The target is a DUF861 domain-containing protein from Gammaproteobacteria, and the binder is an antibody Fv, a paired heavy (H:) and light (L:) variable domain. Binder residues always carry their chain prefix, target residues never do, and numbering runs straight along each chain as shown.

Target: MGMKYFEKTQSMDIESLNMDGINVFLQDVVSSNNKSAPITCGMFRMDLGNPLDYTYSYDECKIMLEGEMTITESGVTCTLKPGDVVYFDKGTSVTFESKSSGLAFYVGQRKEGVL

Starting binder, heavy then light chain: VH: QVQLVQSGAEVKKPGASVKLSCKASGYGGISNRVHWVRQAPGQSLEWLGWIKFNVDDSQYSQKFQDRVTITRDTSARTSYMELSSLRSGDTAVYFCARYDHGLEADVFAYWGKGTLVTVSS VL: DIQMTQSPDSLAVSLGERATINCKSSQSLYLEFYDKNDLAWYQQKPGQPPKVLIYWASTRASGVPDRFSASGSGTDFTLTISSLQAADVAVYYCHQDYDDEITFGQGTKVEIK

This is the structural model for those sequences.
Amino acid sequence: MGMKYFEKTQSMDIESLNMDGINVFLQDVVSSNNKSAPITCGMFRMDLGNPLDYTYSYDECKIMLEGEMTITESGVTCTLKPGDVVYFDKGTSVTFESKSSGLAFYVGQRKEGVL
Amino acid sequence: QVQLVQSGAEVKKPGASVKLSCKASGYGGISNRVHWVRQAPGQSLEWLGWIKFNVDDSQYSQKFQDRVTITRDTSARTSYMELSSLRSGDTAVYFCARYDHGLEADVFAYWGKGTLVTVSS
Amino acid sequence: DIQMTQSPDSLAVSLGERATINCKSSQSLYLEFYDKNDLAWYQQKPGQPPKVLIYWASTRASGVPDRFSASGSGTDFTLTISSLQAADVAVYYCHQDYDDEITFGQGTKVEIK
């Protein structure tokens, strides 16, 4: 069967990436079987802490599900709230942070586990 | 540091079942699959399947899918592999293994020490 | 599933000489998205689990000596030990994870002549 169903992933436990002072949590949920055109989706949480700097080596889309998250690129800052969508081209460098907690669902053009 | 700690050696009779464990310790964030691979004496490696810890997803090798059940206890970070209807050809060392997701390639960078299962009458 | 066939089954080589191991897959392992072949080589010594040597068909894993090199694409792959040392006595396996069914070659035992 080609369909995979994952119940209540919005409320699933997401493990910490264990980054010093940076309170980020990430869990891939499912990846396509086709490695020639990979997609991987999962959940990303950013809690209050030091900002996370990140450079994308792949294309990615996120939708905010809960809370708030701020994203800064080259001095331009966007604050994401539930329902907001953000997209990143490969090569994009951004800084993530939250004043409280933000949860997003993502789909990235990458293999499972590759950041 | 990722470590995979496996249960001890087993001796079984033909027709029995065996259930082996593999406890993953160290950082496990986005890396969520544990693979099971066996090796009979003097033979090559045979992949049995994988299970994810944090989501309900698994896959079995077509060769073994009728006899292998892979399960997990997420809070204990432990995978179990059960092989049923044992026969002498199932005598092997059974490994658990994981990818290094710091690499883009799918390669087994982390291995348990293996568990010897001996099936003899 | 994708069948992986290694040659030779065993190989005896004098210290300091070149050892060459071939692996052939029953279908192409090329991934267009990565521009890479999904082929790895492992070394296994008695009583130990396998250790990765090469991934993406030609990339040496961290800590692997320069005497190990590999090449190939599509269905034909080669592992080379340019100057065999005593520590290189082992069984070598090729491995693919191109589709949903992971398979290994039958292994090549390398011995000192």

Every structure and every outcome below is computed, and no measurement has confirmed any of them.

In the starting model, the heavy chain covers a strand running from L26 to S31, the nearby residues K4, F6 and E15, and the tail from K111 to L115. H:I30 packs on L26, G113 and L115; H:R33 and H:K52 pair with E112; H:D57 pairs with K4. The light chain sits over the loop from N33 to P38, where L:F33 packs on S36, P38 and Q109, while L:D38 and L:D97 pair with K35. Each variant below is compared with the running best, which at first is this design.

The first variant is H:R33A/H:D56W. H:R33 packs on E112 and forms a salt bridge with it, while H:D56 only grazes F6. Binding of the binder after H:R33A/H:D56W is predicted to be worse than that of the running best, so neither swap is kept. H:A33 has no steady contact with the target, and H:W56 still only grazes F6. The likely reason is the lost charge pairing with E112, though the two swaps are not separated.

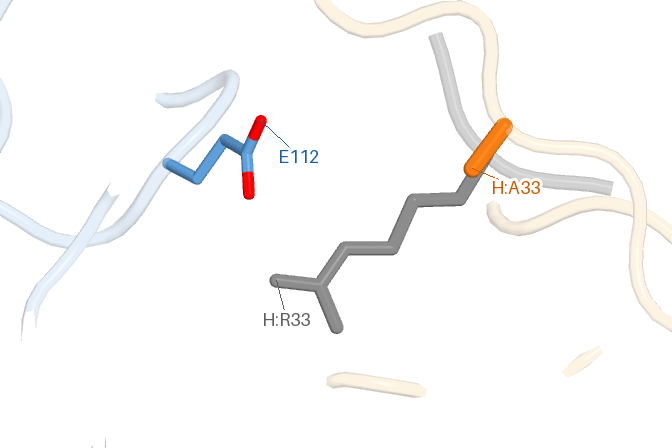
Close-up of H:R33A near target residue E112, with the old side chain in gray, the new one in orange and the target in blue. In every panel, a dashed line is a polar contact in that particular model; the text follows the consensus of the predictions, so the two can differ.

Next comes H:N54R/H:H101Y/L:E32S. H:N54 hydrogen-bonds to Q27 and packs on it, H:H101 hydrogen-bonds to the backbone of E112 and packs on G113, and L:E32 brushes S36. H:N54R/H:H101Y/L:E32S — predicted call: better. All three swaps carry forward. H:R54 now forms a salt bridge with E15, hydrogen-bonds to the backbone of D13 and packs on E15 and Q27. H:Y101 packs on E112 and G113, and L:S32 still brushes S36. Elsewhere H:K52 loses its salt bridge with E112. The new positive charge beside E15 probably helps, but the credit can't be divided.

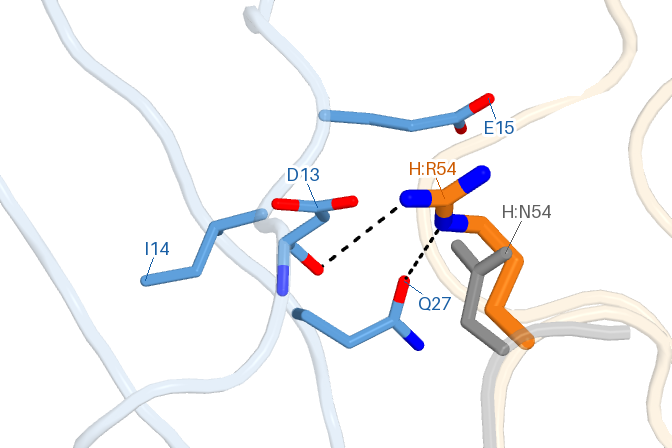
Close-up of H:N54R with target residues D13, I14, E15 and Q27.

The variant H:S31A/H:R33L/L:D100T changes a serine that grazes E112 and G113, the arginine paired with E112, and an aspartate that hydrogen-bonds to N33 and packs on it. From what the model says, H:S31A/H:R33L/L:D100T likely has no effect on binding, and the running best stays as it is. H:A31 has no steady contact, H:L33 merely grazes E112, and L:T100 still packs on N33. H:K52 regains its salt bridge with E112, which may make up for the charge lost at position 33.

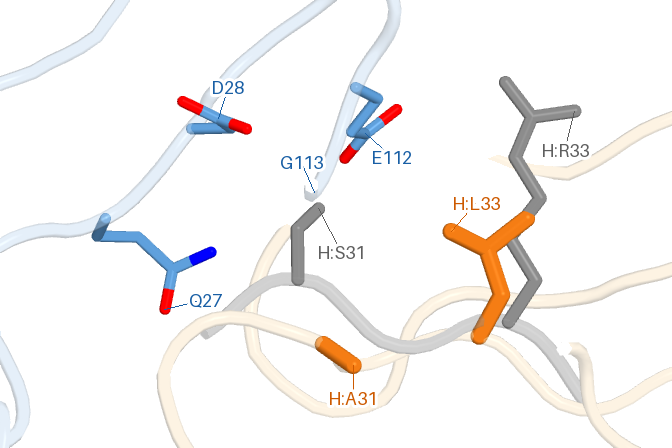
Close-up of H:S31A and H:R33L with target residues Q27, D28, E112 and G113.

In H:G29S/H:V55K, the old glycine lies near E15 and the old valine lies lightly against M12, D28 and V29. For the H:G29S/H:V55K variant, predicted affinity for the target relative to the running best falls, and by a large margin. Both swaps are dropped. The model can't place the new side chains reliably, so there are no contacts to explain the drop. One plausible factor is a charged lysine replacing a nonpolar valine beside M12 and V29.

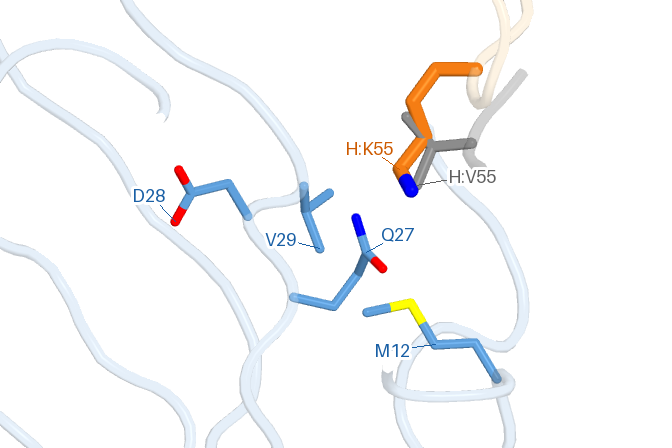
Close-up of H:V55K with target residues M12, Q27, D28 and V29.

The variant H:K52D/H:E104D/L:F33W touches three places at once. The side chain of H:K52 hydrogen-bonds to the backbone of V29, the backbone of H:E104 hydrogen-bonds to K111 while the residue packs on V114, and L:F33 packs on S36, P38 and Q109. Binding of the binder after H:K52D/H:E104D/L:F33W is predicted to be far worse than that of the running best, which is kept. Again the new placement is too uncertain to read contacts from. Reversing the charge at H:52 is a reasonable suspect, but nothing here isolates it.

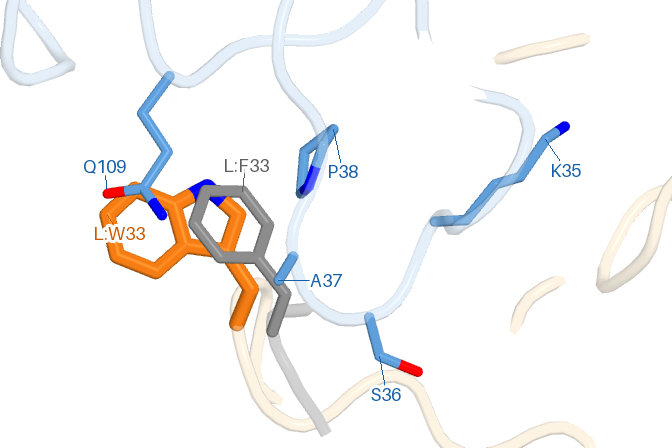
Close-up of L:F33W with target residues K35, S36, A37, P38 and Q109.

With H:D57G/L:Y30V, the heavy-chain aspartate starts out packed on K4 and F6 and salt-bridged to K4, while L:Y30 grazes S36. H:D57G/L:Y30V — predicted call: worse. The running best stands. H:G57 has no steady contact with the target, and L:V30 grazes S36 much as the tyrosine did. Losing the negative charge opposite K4 is the likelier cause.

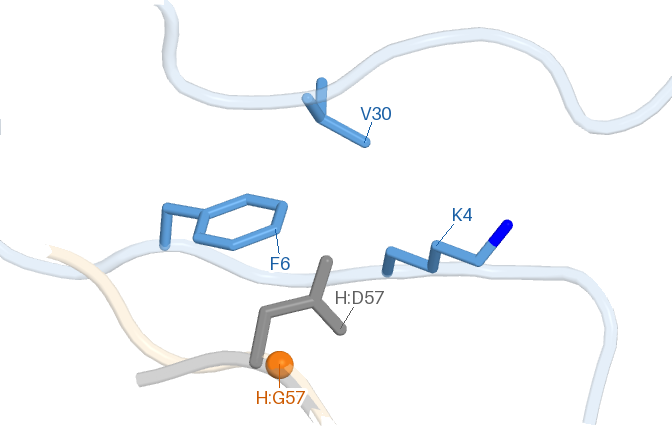
Close-up of H:D57G with target residues K4, F6 and V30.

H:I30Y/H:S31K/H:D57M returns to that aspartate and adds two neighbors in CDR-H1. H:I30 packs on L26, D28, G113 and L115, and its backbone hydrogen-bonds to Q27; H:S31 grazes E112 and G113. From what the model says, H:I30Y/H:S31K/H:D57M likely diminishes binding, and none of it is kept. H:Y30 has no steady contact, and H:K31 only grazes E15, L17 and Q27. H:M57 packs on K4, F6 and V30 but can't pair with K4's charge. The lost packing at H:30 and the lost salt bridge at H:57 may both contribute.

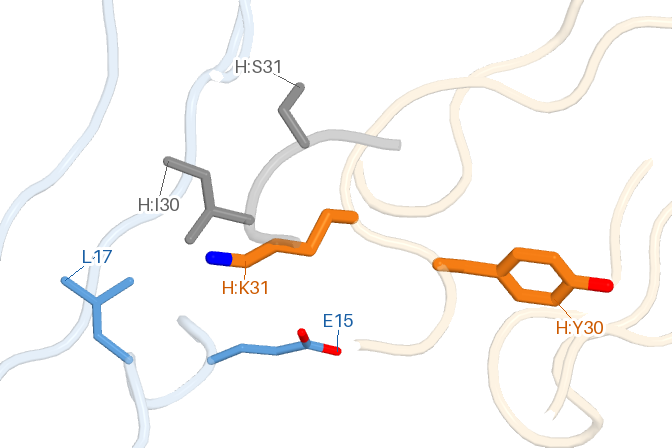
Close-up of H:I30Y and H:S31K near target residues E15 and L17, with the old binder laid onto the new pose.

H:S31A/H:F53L/H:D56P pairs a swap seen before with two in CDR-H2. H:S31 grazes E112 and G113, H:F53 makes no steady contact, and H:D56 grazes F6. For the H:S31A/H:F53L/H:D56P variant, predicted affinity for the target relative to the running best rises, and all three swaps carry forward. H:A31 now packs on E112 and H:P56 packs on F6, while H:L53 still touches nothing steadily. A nonpolar side chain that actually settles against F6, as H:W56 did not, may be part of the gain.

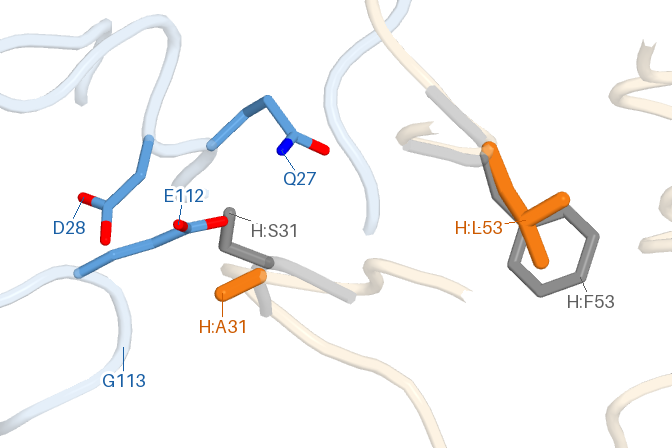
Close-up of H:S31A and H:F53L with target residues Q27, D28, E112 and G113.

H:Y101Q/L:L31I/L:F33Y alters H:Y101, which packs on G113, L:L31, which packs on K35, and L:F33, which packs on S36, P38 and Q109. Binding of the binder after H:Y101Q/L:L31I/L:F33Y is predicted to be worse than that of the running best, so the three are set aside. L:I31 and L:Y33 keep the old packing, and L:Y33 even adds a hydrogen bond to the backbone of Q109. H:Q101 only grazes E112, G113 and V114. Losing the aromatic ring at H:101 is a possible reason, but the light-chain contacts don't account for the drop.

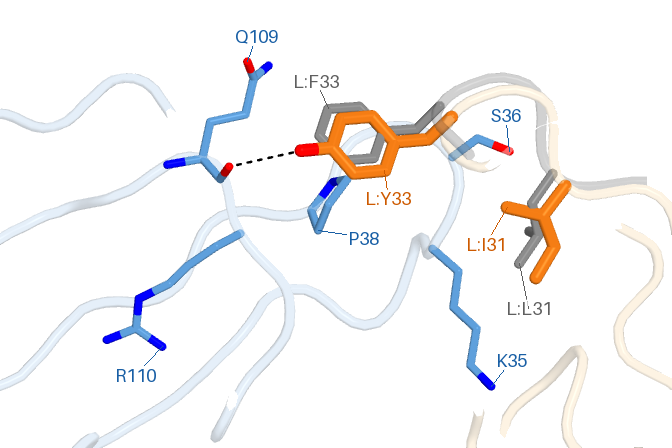
Close-up of L:F33Y and L:L31I with target residues K35, S36, P38, Q109 and R110.

In H:K52V/H:L103W/L:Y34W, H:K52 hydrogen-bonds to the backbone of V29, H:L103 grazes K111 and V114, and L:Y34 lightly touches K35, P38 and K111. H:K52V/H:L103W/L:Y34W — predicted call: much worse. The running best is unchanged. H:V52 and H:W103 have no steady contact, whereas L:W34 packs on K111 and hydrogen-bonds to the backbone of K35. Valine can't replace lysine's hydrogen bond, which may outweigh what L:W34 adds.

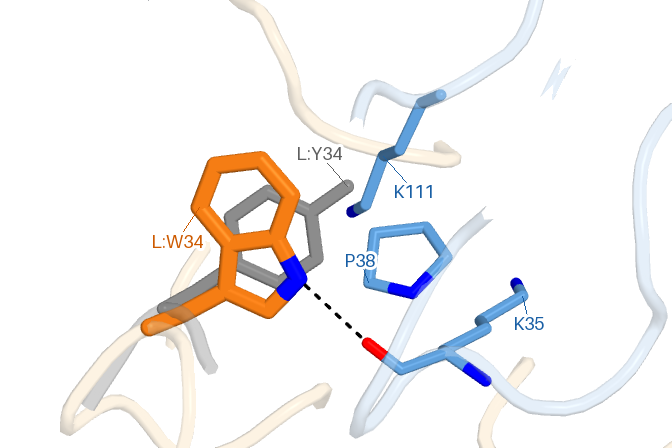
Close-up of L:Y34W with target residues K35, P38 and K111.

H:I30P/L:D100T revisits two positions. H:I30 packs on L26, D28, G113 and L115, with backbone hydrogen bonds to Q27 and D28; L:D100 packs on N33. From what the model says, H:I30P/L:D100T likely enhances binding, and both swaps carry forward. H:P30 keeps those contacts and also packs on Q27, as does H:V55. L:T100 still packs on N33. The compact, nonpolar proline seems to suit this patch, though L:D100T may share the credit.

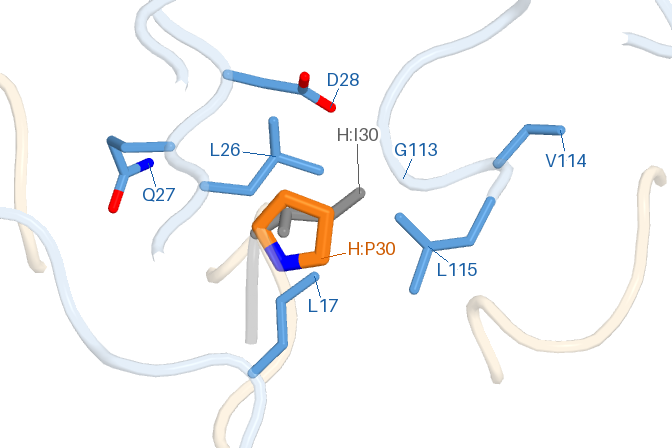
Close-up of H:I30P with target residues L17, L26, Q27, D28, G113, V114 and L115.

H:P30R/H:D57Q/H:E104D alters that proline, the aspartate paired with K4, and a glutamate that now only grazes K111. For the H:P30R/H:D57Q/H:E104D variant, predicted affinity for the target relative to the running best falls, and the swaps are discarded. H:R30 packs on L17, L26, G113, V114 and L115 and hydrogen-bonds to the backbone of G113 and V114, but it sits close to R110, which is also positive. H:Q57 packs on F6 without pairing with K4, and H:D104 merely grazes K111 and V114. Like charges at one site and a lost salt bridge at the other fit the result.

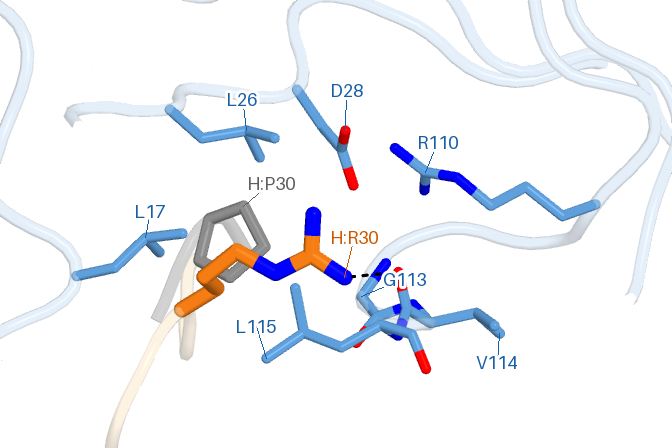
Close-up of H:P30R with target residues L17, L26, D28, R110, G113, V114 and L115.

With H:Y27I/H:Y101T/L:D97M, H:Y27 begins without steady contact, H:Y101 packs on G113, and L:D97 forms a salt bridge with K35 while its backbone hydrogen-bonds to the same lysine. Binding of the binder after H:Y27I/H:Y101T/L:D97M is predicted to be worse than that of the running best, which remains in place. H:I27 still touches nothing steadily, H:T101 only grazes G113, and L:M97 keeps the backbone hydrogen bond but not the salt bridge. The uncharged methionine opposite K35 is one likely cause, and the smaller side chain at H:101 another.

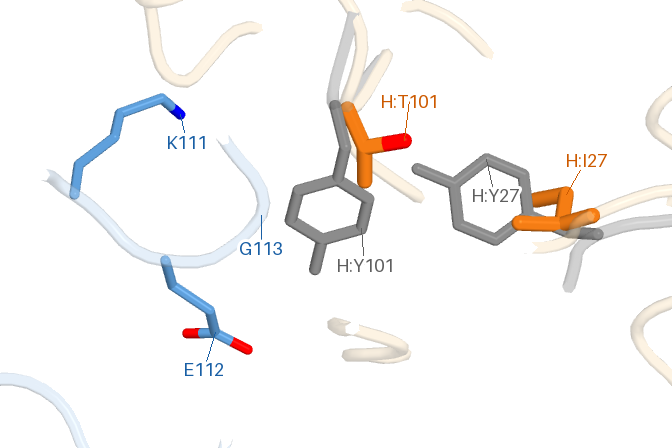
Close-up of H:Y101T and H:Y27I with target residues K111, E112 and G113.

H:R54Q/H:L103F/L:D38E tests the arginine that pairs with E15 and hydrogen-bonds to Q27 and the backbone of D13, a leucine that grazes K111, and an aspartate paired with K35. H:R54Q/H:L103F/L:D38E — predicted call: far worse. Nothing carries forward. H:Q54 packs only on Q27, H:F103 has no steady contact, and L:E38 pairs with K111 instead of K35. Neutral glutamine can't replace the salt bridge with E15, which probably matters, but the shifted light-chain pairing may matter too.

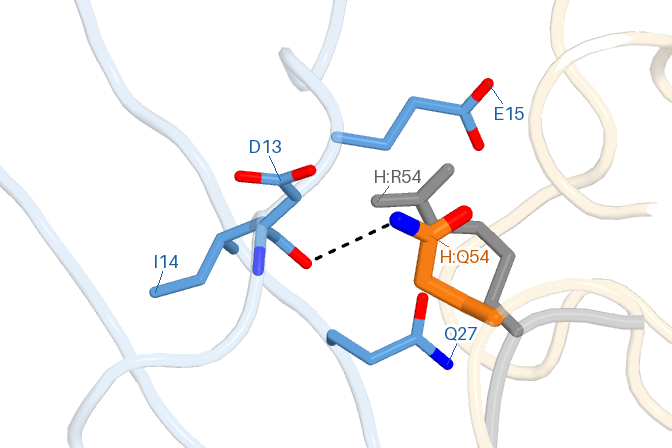
Close-up of H:R54Q with target residues D13, I14, E15 and Q27.

H:L103I/H:D106G/L:D38N involves the same leucine, an aspartate salt-bridged to both K35 and K111, and L:D38, paired with K35. From what the model says, H:L103I/H:D106G/L:D38N likely diminishes binding severely, and the running best stays. H:G106 has no steady contact, L:N38 grazes K111, H:I103 grazes G113, and the whole binder shifts on the target. Removing two negative charges from beside two lysines is the probable reason.

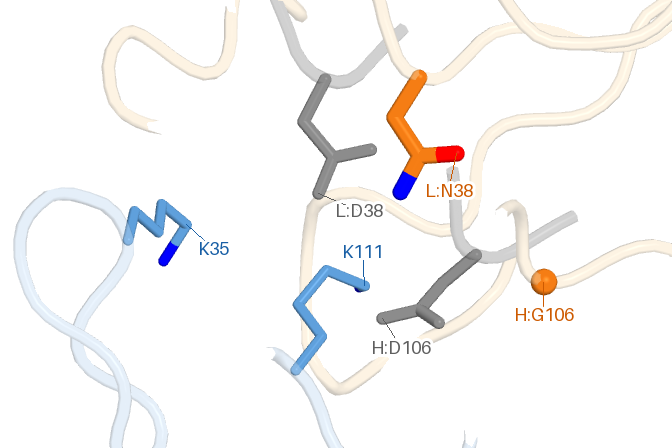
Close-up of H:D106G and L:D38N with target residues K35 and K111.

In H:Y27F/H:R33D/H:R54Q, H:Y27 has no steady contact, H:R33 pairs with E112, and H:R54 pairs with E15. For the H:Y27F/H:R33D/H:R54Q variant, predicted affinity for the target relative to the running best falls steeply, so all three are dropped. H:F27 and H:D33 make no steady contact, while H:Q54 keeps a hydrogen bond to E15 and its packing on Q27. H:K52 regains its salt bridge with E112, yet that doesn't rescue the design. A negative charge placed near E112, plus the lost charge pairing with E15, would fit.

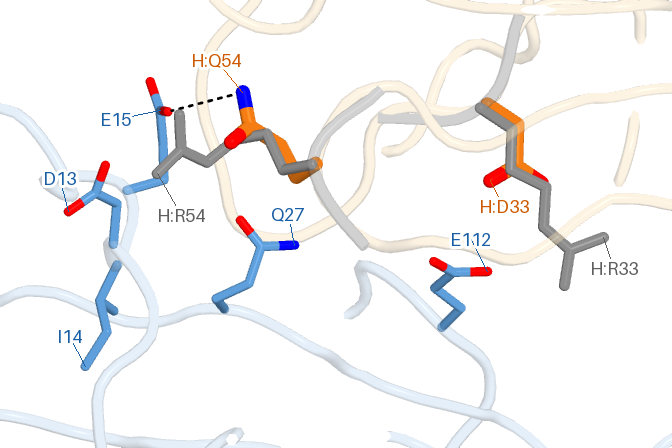
Close-up of H:R54Q and H:R33D with target residues D13, I14, E15, Q27 and E112.

L:D97E/L:T100H changes the aspartate paired with K35 and the threonine packed on N33. Binding of the binder after L:D97E/L:T100H is predicted to be far worse than that of the running best, and neither swap is kept. L:E97 retains the backbone hydrogen bond to K35 but loses the salt bridge, and L:H100 has no steady contact. Glutamate has the same charge as aspartate, so its extra length may be what fits poorly here.

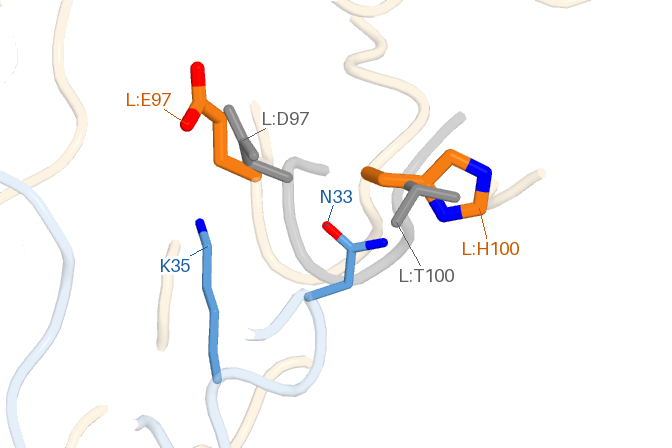
Close-up of L:D97E and L:T100H with target residues N33 and K35.

The overall best is therefore the design reached with H:I30P/L:D100T. It differs from the start by H:I30P, H:S31A, H:F53L, H:N54R, H:D56P, H:H101Y, L:E32S and L:D100T, and is predicted to bind far better than the starting design.

Best design, heavy then light chain: VH: QVQLVQSGAEVKKPGASVKLSCKASGYGGPANRVHWVRQAPGQSLEWLGWIKLRVPDSQYSQKFQDRVTITRDTSARTSYMELSSLRSGDTAVYFCARYDYGLEADVFAYWGKGTLVTVSS VL: DIQMTQSPDSLAVSLGERATINCKSSQSLYLSFYDKNDLAWYQQKPGQPPKVLIYWASTRASGVPDRFSASGSGTDFTLTISSLQAADVAVYYCHQDYDTEITFGQGTKVEIK

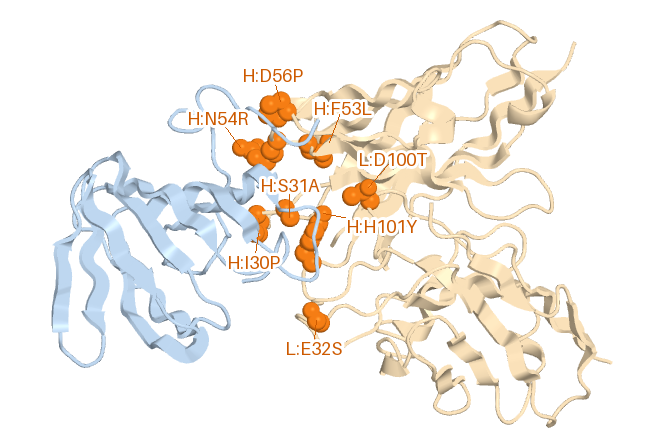
The whole complex, with the target in pale blue, the binder in pale orange and the side chains that differ from the start as orange spheres.

What this target wants, as far as the predictions go, is a binder whose charges mirror its own. On the acidic side, they favor arginine at H:54 for E15, where glutamine appears in two steep drops. They also favor arginine at H:33 for E112, although leucine came out level there, alongside other swaps. Lysine at H:52, which reaches the backbone of V29, is worth keeping, since both replacements appear in large losses. Facing the target's lysines, the predictions favor aspartate at H:57 for K4, at L:38 and L:97 for K35, and at H:106 for K35 and K111. At L:38 and L:97 even glutamate appears in far weaker designs, so length seems to count as well as charge.

Between these charges, the favored side chains are mostly nonpolar or aromatic: proline at H:30 against L26, G113 and L115, valine at H:55 beside Q27 and V29, proline at H:56 against F6, tyrosine at H:101 against G113, and phenylalanine at L:33 against S36, P38 and Q109. Small residues serve at H:31 and L:100, with alanine and threonine in the best design. The changes to avoid are a lysine at H:55, an acid at H:33 or H:52, an arginine at H:30 near R110, and the loss of any aspartate that pairs with a lysine. Because every variant combines swaps, each of these lessons is a lean, not a proof.